Designing a minibinder for a cadherin-like beta sandwich protein

The target is a cadherin-like beta sandwich domain-containing protein from Chloroflexota, possibly just one domain of it: MAQIWGPSSGRPVPRLLASLLCEDAATSSGLADGRVTLQRVFFDLYADAFPAGFDRLTVVNFWAAGEASGRAAVPAHRVTVRIVAPDGAEVARGEAELAFPAGAVTVVQVVYFPGLVLPEPGRCTVEVSLDDAAVHTYTLHVTGLAEEEVGDESR

The starting binder has 94 residues: MSEEETERYRRQIRYSLRAIEEMMADPALAAAFFGYGGREPDPDDVRAQYQRGFEIMRNQLRKLLAKLDRGEDLTRRERRFVREFYEKARRALQ

The predicted pose of the binder on its target:
């Protein structure tokens, strides 16, 4: 039997179902139905020179409204996505409102990071926050391609 | 590097540093530099993201200029960064 929630204390919050990195995301039927096409999903990036610019990095978040409140409108929430370099510096931040249209159980949220520059190779952190509380973190691996530094002056 | 190559890189770095100031002031130039044509992001987010990126690039260009001023050669990676940045900046500013 489902748990009964009181009006002021029982409202569930959205749950993050998944967060993925890709070059782009396209919605042919709108975000309300939760369906997207993800182009070139990845967890790592490569560069032969640093700082490195990446033209297309997109974070796609999949949210669920929660179990108990299918009758009431879900309040809007603030979502923040941060990308943090290996040295702890924030290199990107995207913010978006999360709202569920009436009757929607899931929402797909696309956050673009134009002009992303990664200063060095290593393990970057992607952090997803809901209303200023981190709900998920994961690694973006940035790999420098091997190159000899000594003796390449002749080029 | 030859003296001619060194002076070429120095000129490219100086051009690129001036270009960064223009691109940080004008989001349309910044977008042209990065080649971004995706969805319309929040204007405040776009400005802050470009600024962070250009600050990182500016710091590296300043470091490389100082390296040349000390008489040190740029590595292959550093030369590629300078050339590629310069070409992208030049195209963005026309």
């Amino acid at each position: 039997m489902a748990q009964i929630w009181g009006p002021s204390s029982g409202r569930p919050v959205p749950r993050l179902l998944a967060s993925l990195l890709c070059e782009d995301a396209a919605t042919s039927s709108g975000l309300a139905d939760g369906r997207v096409t993800l182009q070139r999903v990845f967890f790592d990036l490569y560069a032969d020179a640093f700082p490195a610019g990446f033209d297309r990095l997109t974070v796609v978040n999949f949210w669920a409204a929660g179990e108990a409140s299918g009758r009431a409108a879900v309040p809007a929430h603030r979502v923040t996505v941060r990308i943090v370099a290996p040295d702890g510096a924030e290199v990107a931040r995207g913010e978006a409102e999360l709202a569920f249209p009436a009757g929607a159980v899931t929402v797909v949220q696309v956050v673009y990071f134009p002009g992303l520059v990664l200063p060095e190779p290593g393990r970057c952190t992607v952090e997803v926050s809901l209303d200023d509380a981190a709900v998920h973190t994961y690694t973006l691996h940035v790999t420098g391609l091997a190159e000899e530094e000594v003796g390449d002056e002749s080029r | 590097m030859s003296e001619e190559e060194t002076e070429r890189y120095r000129r490219q770095i100086r051009y690129s540093l001036r270009a960064i100031e223009e691109m940080m002031a004008d989001p349309a130039l910044a977008a042209a530099f990065f080649g971004y044509g995706g969805r319309e992001p929040d204007p405040d987010d776009v400005r802050a993201q470009y600024q962070r990126g250009f600050e990182i690039m500016r710091n590296q260009l300043r470091k490389l200029l100082a390296k040349l001023d000390r008489g040190e050669d740029l590595t292959r990676r550093e030369r590629r960064f300078v050339r590629e940045f310069y070409e992208k900046a030049r195209r963005a500013l026309q």

The site combines strand residues of the target, including V91, Y112 and V117, with loops carrying P51, P114, G115 and the acidic D48, E90 and E147. The binder meets it with helices 2, 3 and 4 and the loop after helix 2. All structures and outcomes here are computed predictions, and none comes from an experiment.

Each round mutates the binder and compares the result with the working design, the best so far. Residues belong to the binder unless identified as the target's.

Round 1. Problem: What does R39→Y, in the loop after helix 2, do to the starting design? Solution: Predicted stability stays about the same, so the mutation is not kept. Arginine and tyrosine both rest against target Y112. Either a long aliphatic stem or a ring can cover an aromatic face, which may explain the even trade.

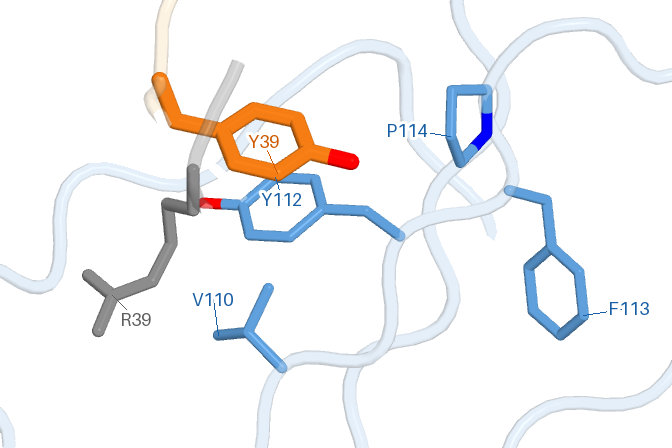
R39→Y near target Y112 and P114, with the old side chain gray, the new one orange and the target's residues blue. Only one of the repeated predictions is pictured each time, with dashes for its possible hydrogen bonds; the text goes by what most predictions agree on, which may be fewer bonds.

Round 2. Problem: How does the binder fare with F34→L in helix 2 and R52→Y in helix 3? Solution: The pair is predicted to destabilize the complex and is dropped. F34 originally covers target G115 and V117, while R52 touches target V91 and forms a salt bridge with target E90. Leucine offers less surface and tyrosine has no positive charge, but the variant's placement is too uncertain to show new contacts or assign blame.

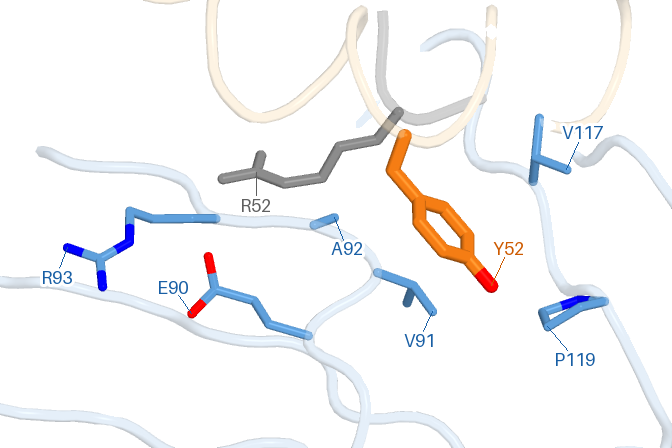
R52→Y beside target E90, V91 and A92.

Round 3. Problem: What follows from Q49→V in helix 3? Solution: This mutation is predicted to destabilize the complex, so Q49 stays. Glutamine lies against target F113, whereas the valine variant cannot be reliably positioned. Valine is shorter, lacks side-chain hydrogen bonding and suits helices less well, any of which could contribute.

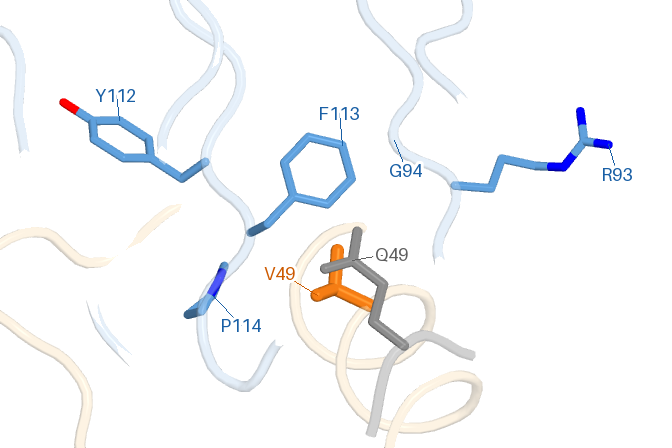
Q49→V near target Y112, F113 and P114.

Round 4. Problem: What is the effect of T75→K, in the loop before helix 4? Solution: The complex is predicted to be about as stable as before, and T75 remains. Threonine has no lasting contact with the target, while lysine forms a salt bridge with target E153. Near the end of the target's chain, such a pair is probably exposed to water and worth little.

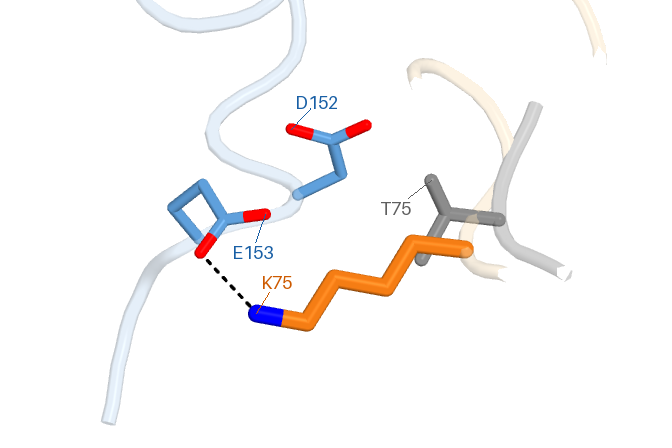
T75→K with target D152 and E153.

Round 5. Problem: What happens when Y36→F, in the loop after helix 2, accompanies D45→Q in helix 3? Solution: Together they are predicted to stabilize the complex, and both enter the working design. Either ring at 36 sits against target P114, which P41 now reaches too. D45 grazes target E95, while Q45 grazes target G94. Meanwhile M57 leaves target P51, and R77 loses its hydrogen bond to the backbone of target L145. Removing a negative charge near a glutamate may help, but this round cannot separate the two mutations.

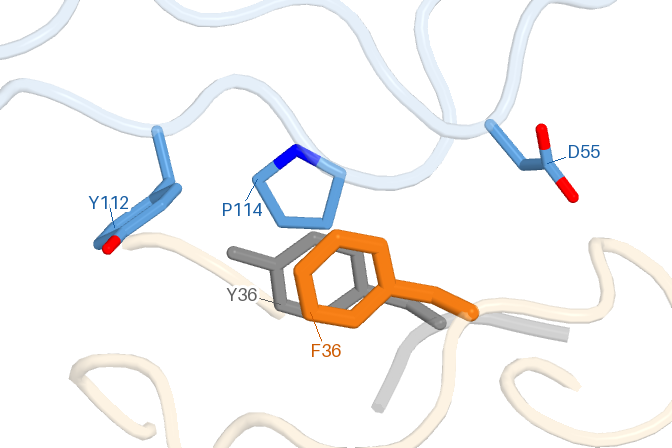
Y36→F near target D55, Y112 and P114.

Round 6. Problem: How do R77→Y and F81→M, both in helix 4, affect the complex? Solution: They are predicted to destabilize it greatly and are discarded. In the working design, R77 lies along target E147 and F81 nestles against target F50 and P51. The variant has no dependable binding position. It gives up both a positive charge near acidic loops and a ring against nonpolar residues, and either loss could matter.

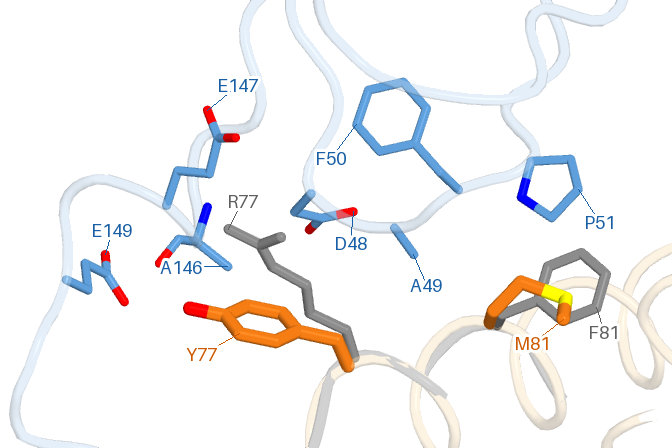
R77→Y and F81→M, with the variant laid onto the earlier design's pose, near target D48, F50, P51 and E147.

Round 7. Problem: What comes of R52→Q in helix 3 with R77→N in helix 4? Solution: The combination is predicted to destabilize the complex, so both arginines stay. Like R52, Q52 touches target V91, and it adds a hydrogen bond to the backbone of target E90. N77 only brushes target A146 and E147, where R77 lies against the latter. I56 gains target V91 and M57 regains target P51, but P41 loses target P114. Neutral amides may complement this acidic target less well than arginines.

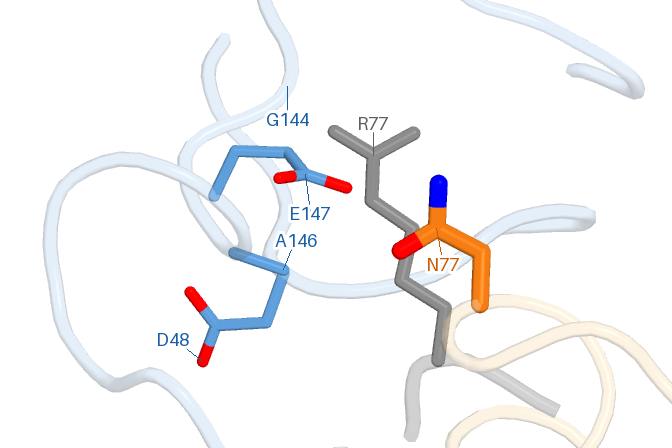
R77→N near target D48, A146 and E147.

Round 8. Problem: What does F34→L in helix 2 do alongside R76→T in helix 4? Solution: The prediction is that they destabilize the complex, and neither is kept. L34 retains target G115 but loses target V117. Position 76 stays marginal, skimming target D152 instead of A146 and E153. Although M57 gains target P51, P41 loses target P114, and Y50 loses both that proline and target G115. The smaller leucine may loosen this cluster, though its effect is not isolated.

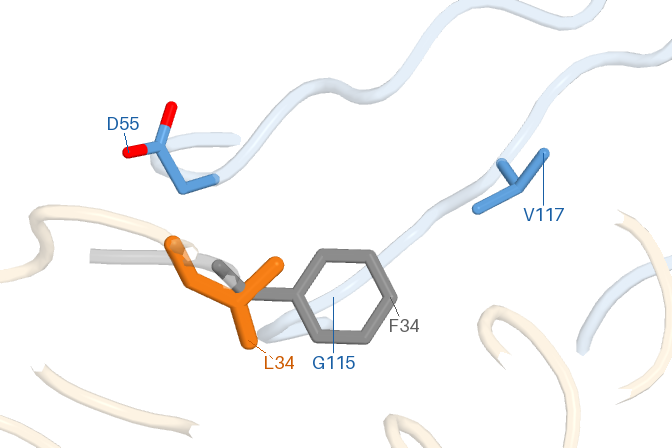
F34→L beside target G115 and V117.

Round 9. Problem: How does helix 4 respond to R77→K and F81→V? Solution: These mutations are predicted to destabilize the complex, leaving the working design unchanged. K77 trades target E147 for contact with target D48 and hydrogen bonds to the backbone of target D48, L145 and A146. K88 forms a salt bridge with target D55, and M57 gains target P51. However, V81 reaches target A49 instead of F50 and P51, F34 and M57 lose target V117, and P41 loses target P114. The polar gains apparently fail to repay the lost nonpolar packing.

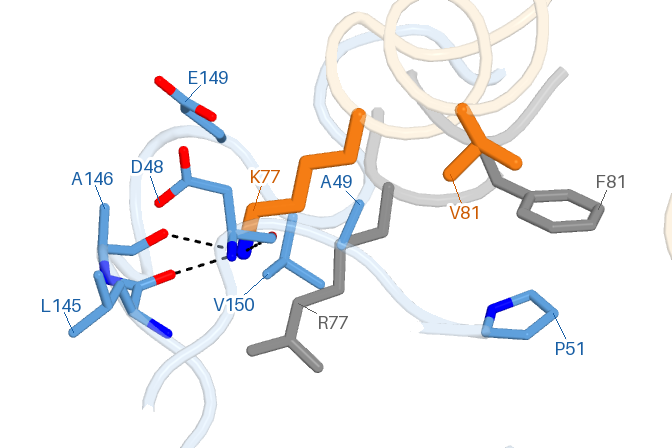
R77→K and F81→V near target D48, A49, P51 and L145.

Round 10. Problem: What does M57→F in helix 3 do? Solution: It is predicted to stabilize the complex and joins the working design. Methionine touches target V117, while phenylalanine spans target P51 and V117. A broad, rigid ring probably fills this nonpolar patch better than a flexible chain. The gain comes even though R39 slips off target Y112.

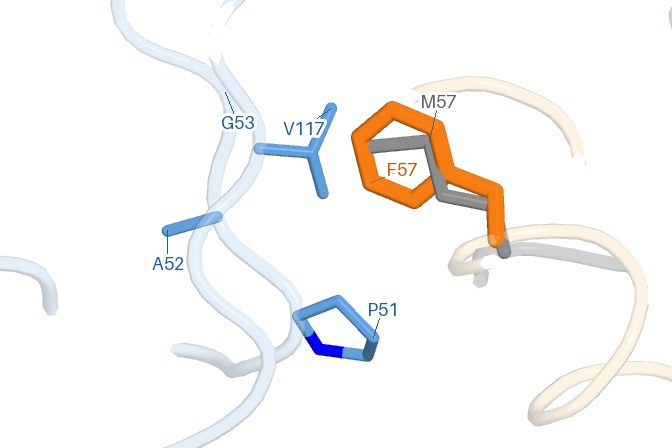
M57→F with target P51 and V117.

Round 11. Problem: What results from F36→Y and R39→P in the loop after helix 2? Solution: The pair is predicted to stabilize the complex greatly, and both are carried forward. Y36 keeps the ring's contact with target P114. R39 forms a salt bridge with target D24 but also sits near the like-charged target R56, whereas P39 settles against target Y112. Proline may help by removing repulsion and stiffening the loop, but this round cannot divide the credit.

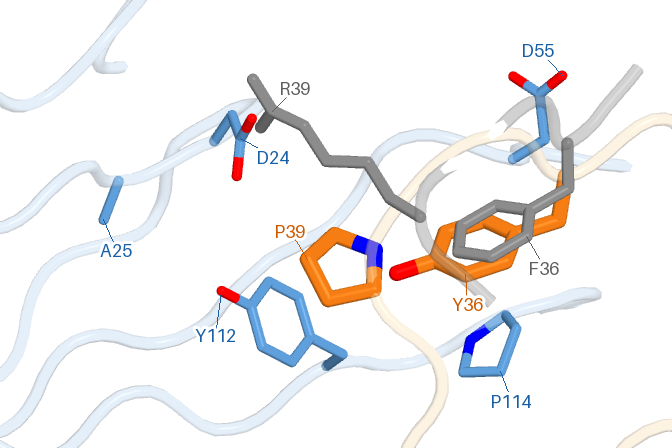
F36→Y and R39→P near target D24, Y112 and P114.

Round 12. Problem: What do Q12→S in helix 1 and F34→P in helix 2 produce? Solution: They are predicted to destabilize the complex severely and are set aside. Neither residue at 12 holds a contact with the target. P34 gives up target G115 and V117, Y36 shifts from target P114 to G115, and P41 also loses target P114. Proline removes the aromatic ring and can distort a helix, making it the likelier cause, although a contribution from S12 is possible.

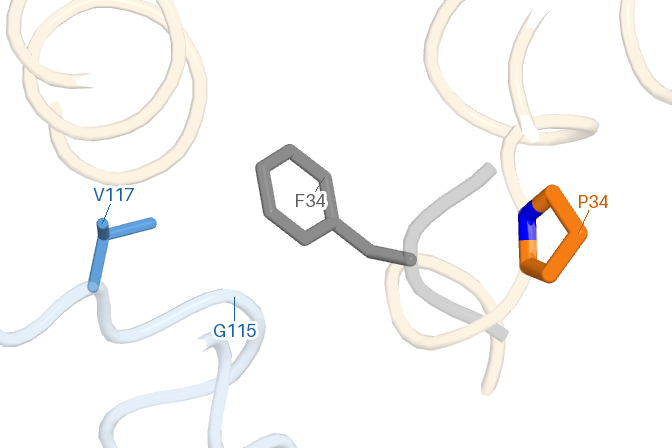
F34→P beside target G115 and V117.

Round 13. Problem: How does R76→K in helix 4 compare with the working design? Solution: Predicted stability is essentially unchanged, so R76 stays. Arginine leans on target E149, while lysine touches target E147 and forms a salt bridge with target D152. This acidic stretch seems to accommodate either positive side chain.

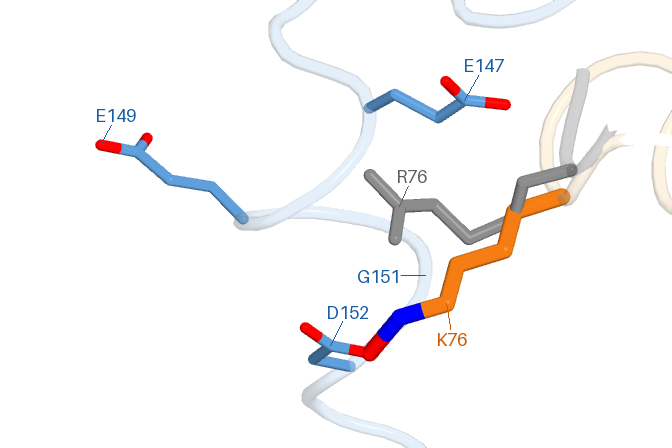
R76→K near target E147, E149 and D152.

Round 14. Problem: What happens with I56→A in helix 3 and E87→H in helix 4? Solution: The two are predicted to destabilize the complex and are not adopted. I56 fits among target P51, V91, V117 and P119, of which alanine retains only P51. Position 87 stays clear of the target in both designs. Y36, Q45 and Q49 gain target R56, R93 and L116, respectively, but P41 loses target Y112, and V46 and Y50 lose target P114. An underfilled hydrophobic pocket is a plausible cause.

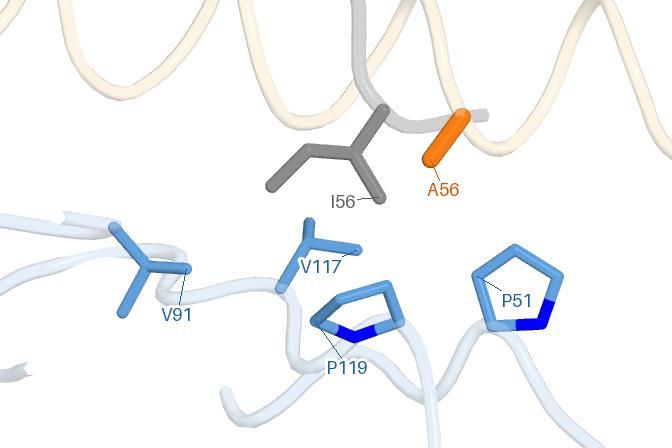
I56→A among target P51, V91, V117 and P119.

Round 15. Problem: What does Y36→F do on its own, in the loop that now carries P39? Solution: It is predicted to destabilize the complex sharply, so Y36 remains. Both rings touch target P114, and the only contact lost is between P41 and target Y112, which hardly explains so large an effect. The hydroxyl appears to matter in this version of the loop. The gain in round 5 may therefore have come from Q45, or phenylalanine may have suited the earlier loop.

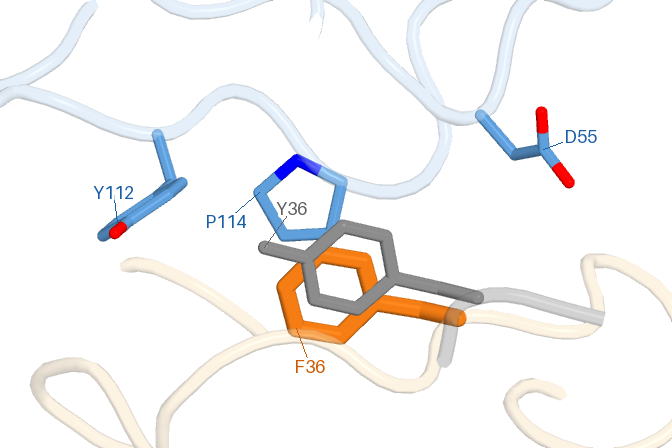
Y36→F beside target D55, Y112 and P114.

Round 16. Problem: How does the design fare with Q49→N in helix 3 and F81→V in helix 4? Solution: This pairing is predicted to destabilize the complex and is left behind. N49 keeps target A92 but moves the hydrogen bond from the backbone of target V91 to that of target R93. Q45 also bonds to that backbone and touches target R93 and G94, and E84 no longer sits near the like-charged target D48. However, V81 again exchanges target F50 and P51 for A49, which R80 loses. The missing ring may outweigh the gains, though N49 could share responsibility.

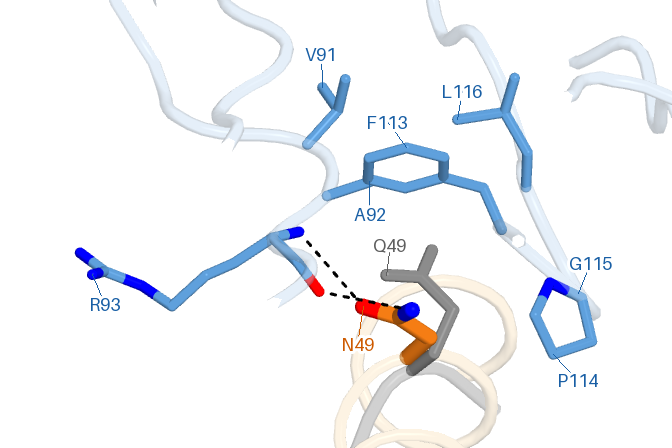
Q49→N near target V91, A92 and R93.

Round 17. Problem: What is the effect of P39→V, in the loop after helix 2, with Q60→Y in helix 3? Solution: They are predicted to destabilize the complex, and the working design stands. V39 loses proline's contact with target Y112, while Y60 touches target P51 just as glutamine does. R80 loses its packing against target D48 and A49, and F81 loses target F50. A looser loop or crowding by the tyrosine could be responsible.

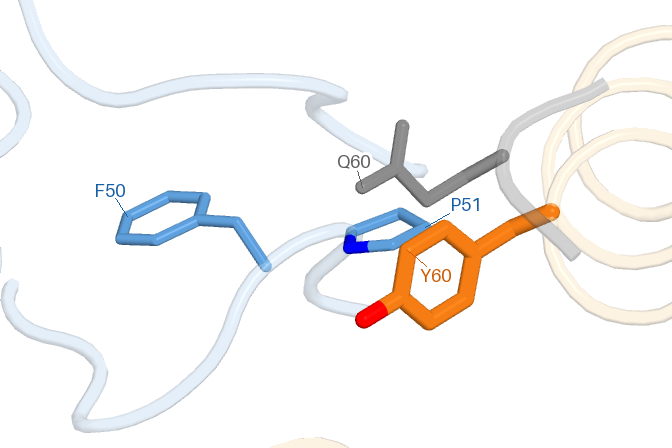
Q60→Y beside target F50 and P51.

Round 18. Problem: What does I56→V in helix 3 do? Solution: It is predicted to destabilize the complex greatly, so I56 stays. Valine keeps target P51, V117 and P119 but falls short of target V91. P41, R80 and F81 also lose target Y112, A49 and F50, respectively. Isoleucine's extra carbon seems to help seat the whole binder. The contacts do not explain why this loss is larger than that of the alanine variant in round 14.

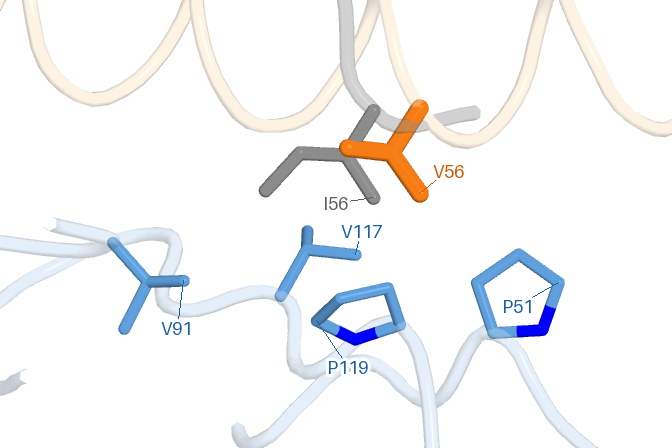
I56→V among target P51, V91, V117 and P119.

The best design overall is the one from round 11, which differs from the start by R39→P, D45→Q and M57→F. Its modelled interface is confident, and its complex is predicted to be far more stable than the starting one.

Its sequence is: MSEEETERYRRQIRYSLRAIEEMMADPALAAAFFGYGGPEPDPDQVRAQYQRGFEIFRNQLRKLLAKLDRGEDLTRRERRFVREFYEKARRALQ

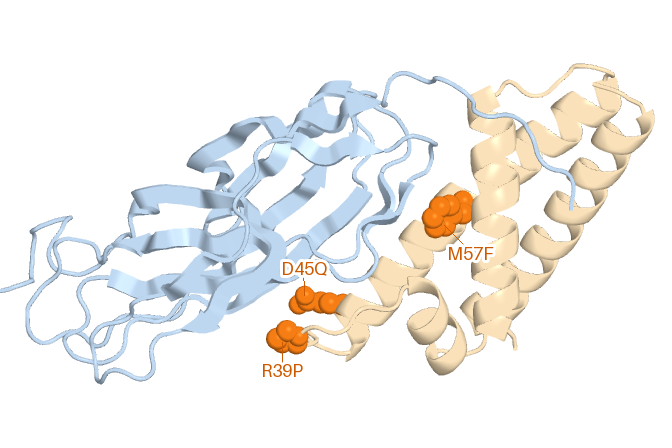
The whole final complex, with the target pale blue, the binder pale orange and the side chains that differ from the start shown as orange spheres.

For this target, the predictions favor close nonpolar packing around its P51, V117 and P114. The clearest preferences, each from a lone mutation, are isoleucine at binder position 56, phenylalanine at 57, tyrosine at 36 in the P39 loop, and glutamine over valine at 49, where it can hydrogen-bond to the target's backbone. Combined mutations also point to phenylalanine at 34 and 81, proline at 39 against target Y112, and neutral glutamine at 45. P41, V46 and Y50 complete the packing around target P114, though they are never varied.

Around this core, the predictions favor keeping positive side chains near the target's acidic loops. R52 pairs with target E90, R79 with target E149 and R80 with target D48, while R77 bonds to the backbone of target L145. Position 76 accepts arginine or lysine. What they disfavor is shrinking the core side chains, putting proline at 34, or trading nonpolar packing for extra polar contacts, and new salt bridges to the target's tail bring no predicted gain.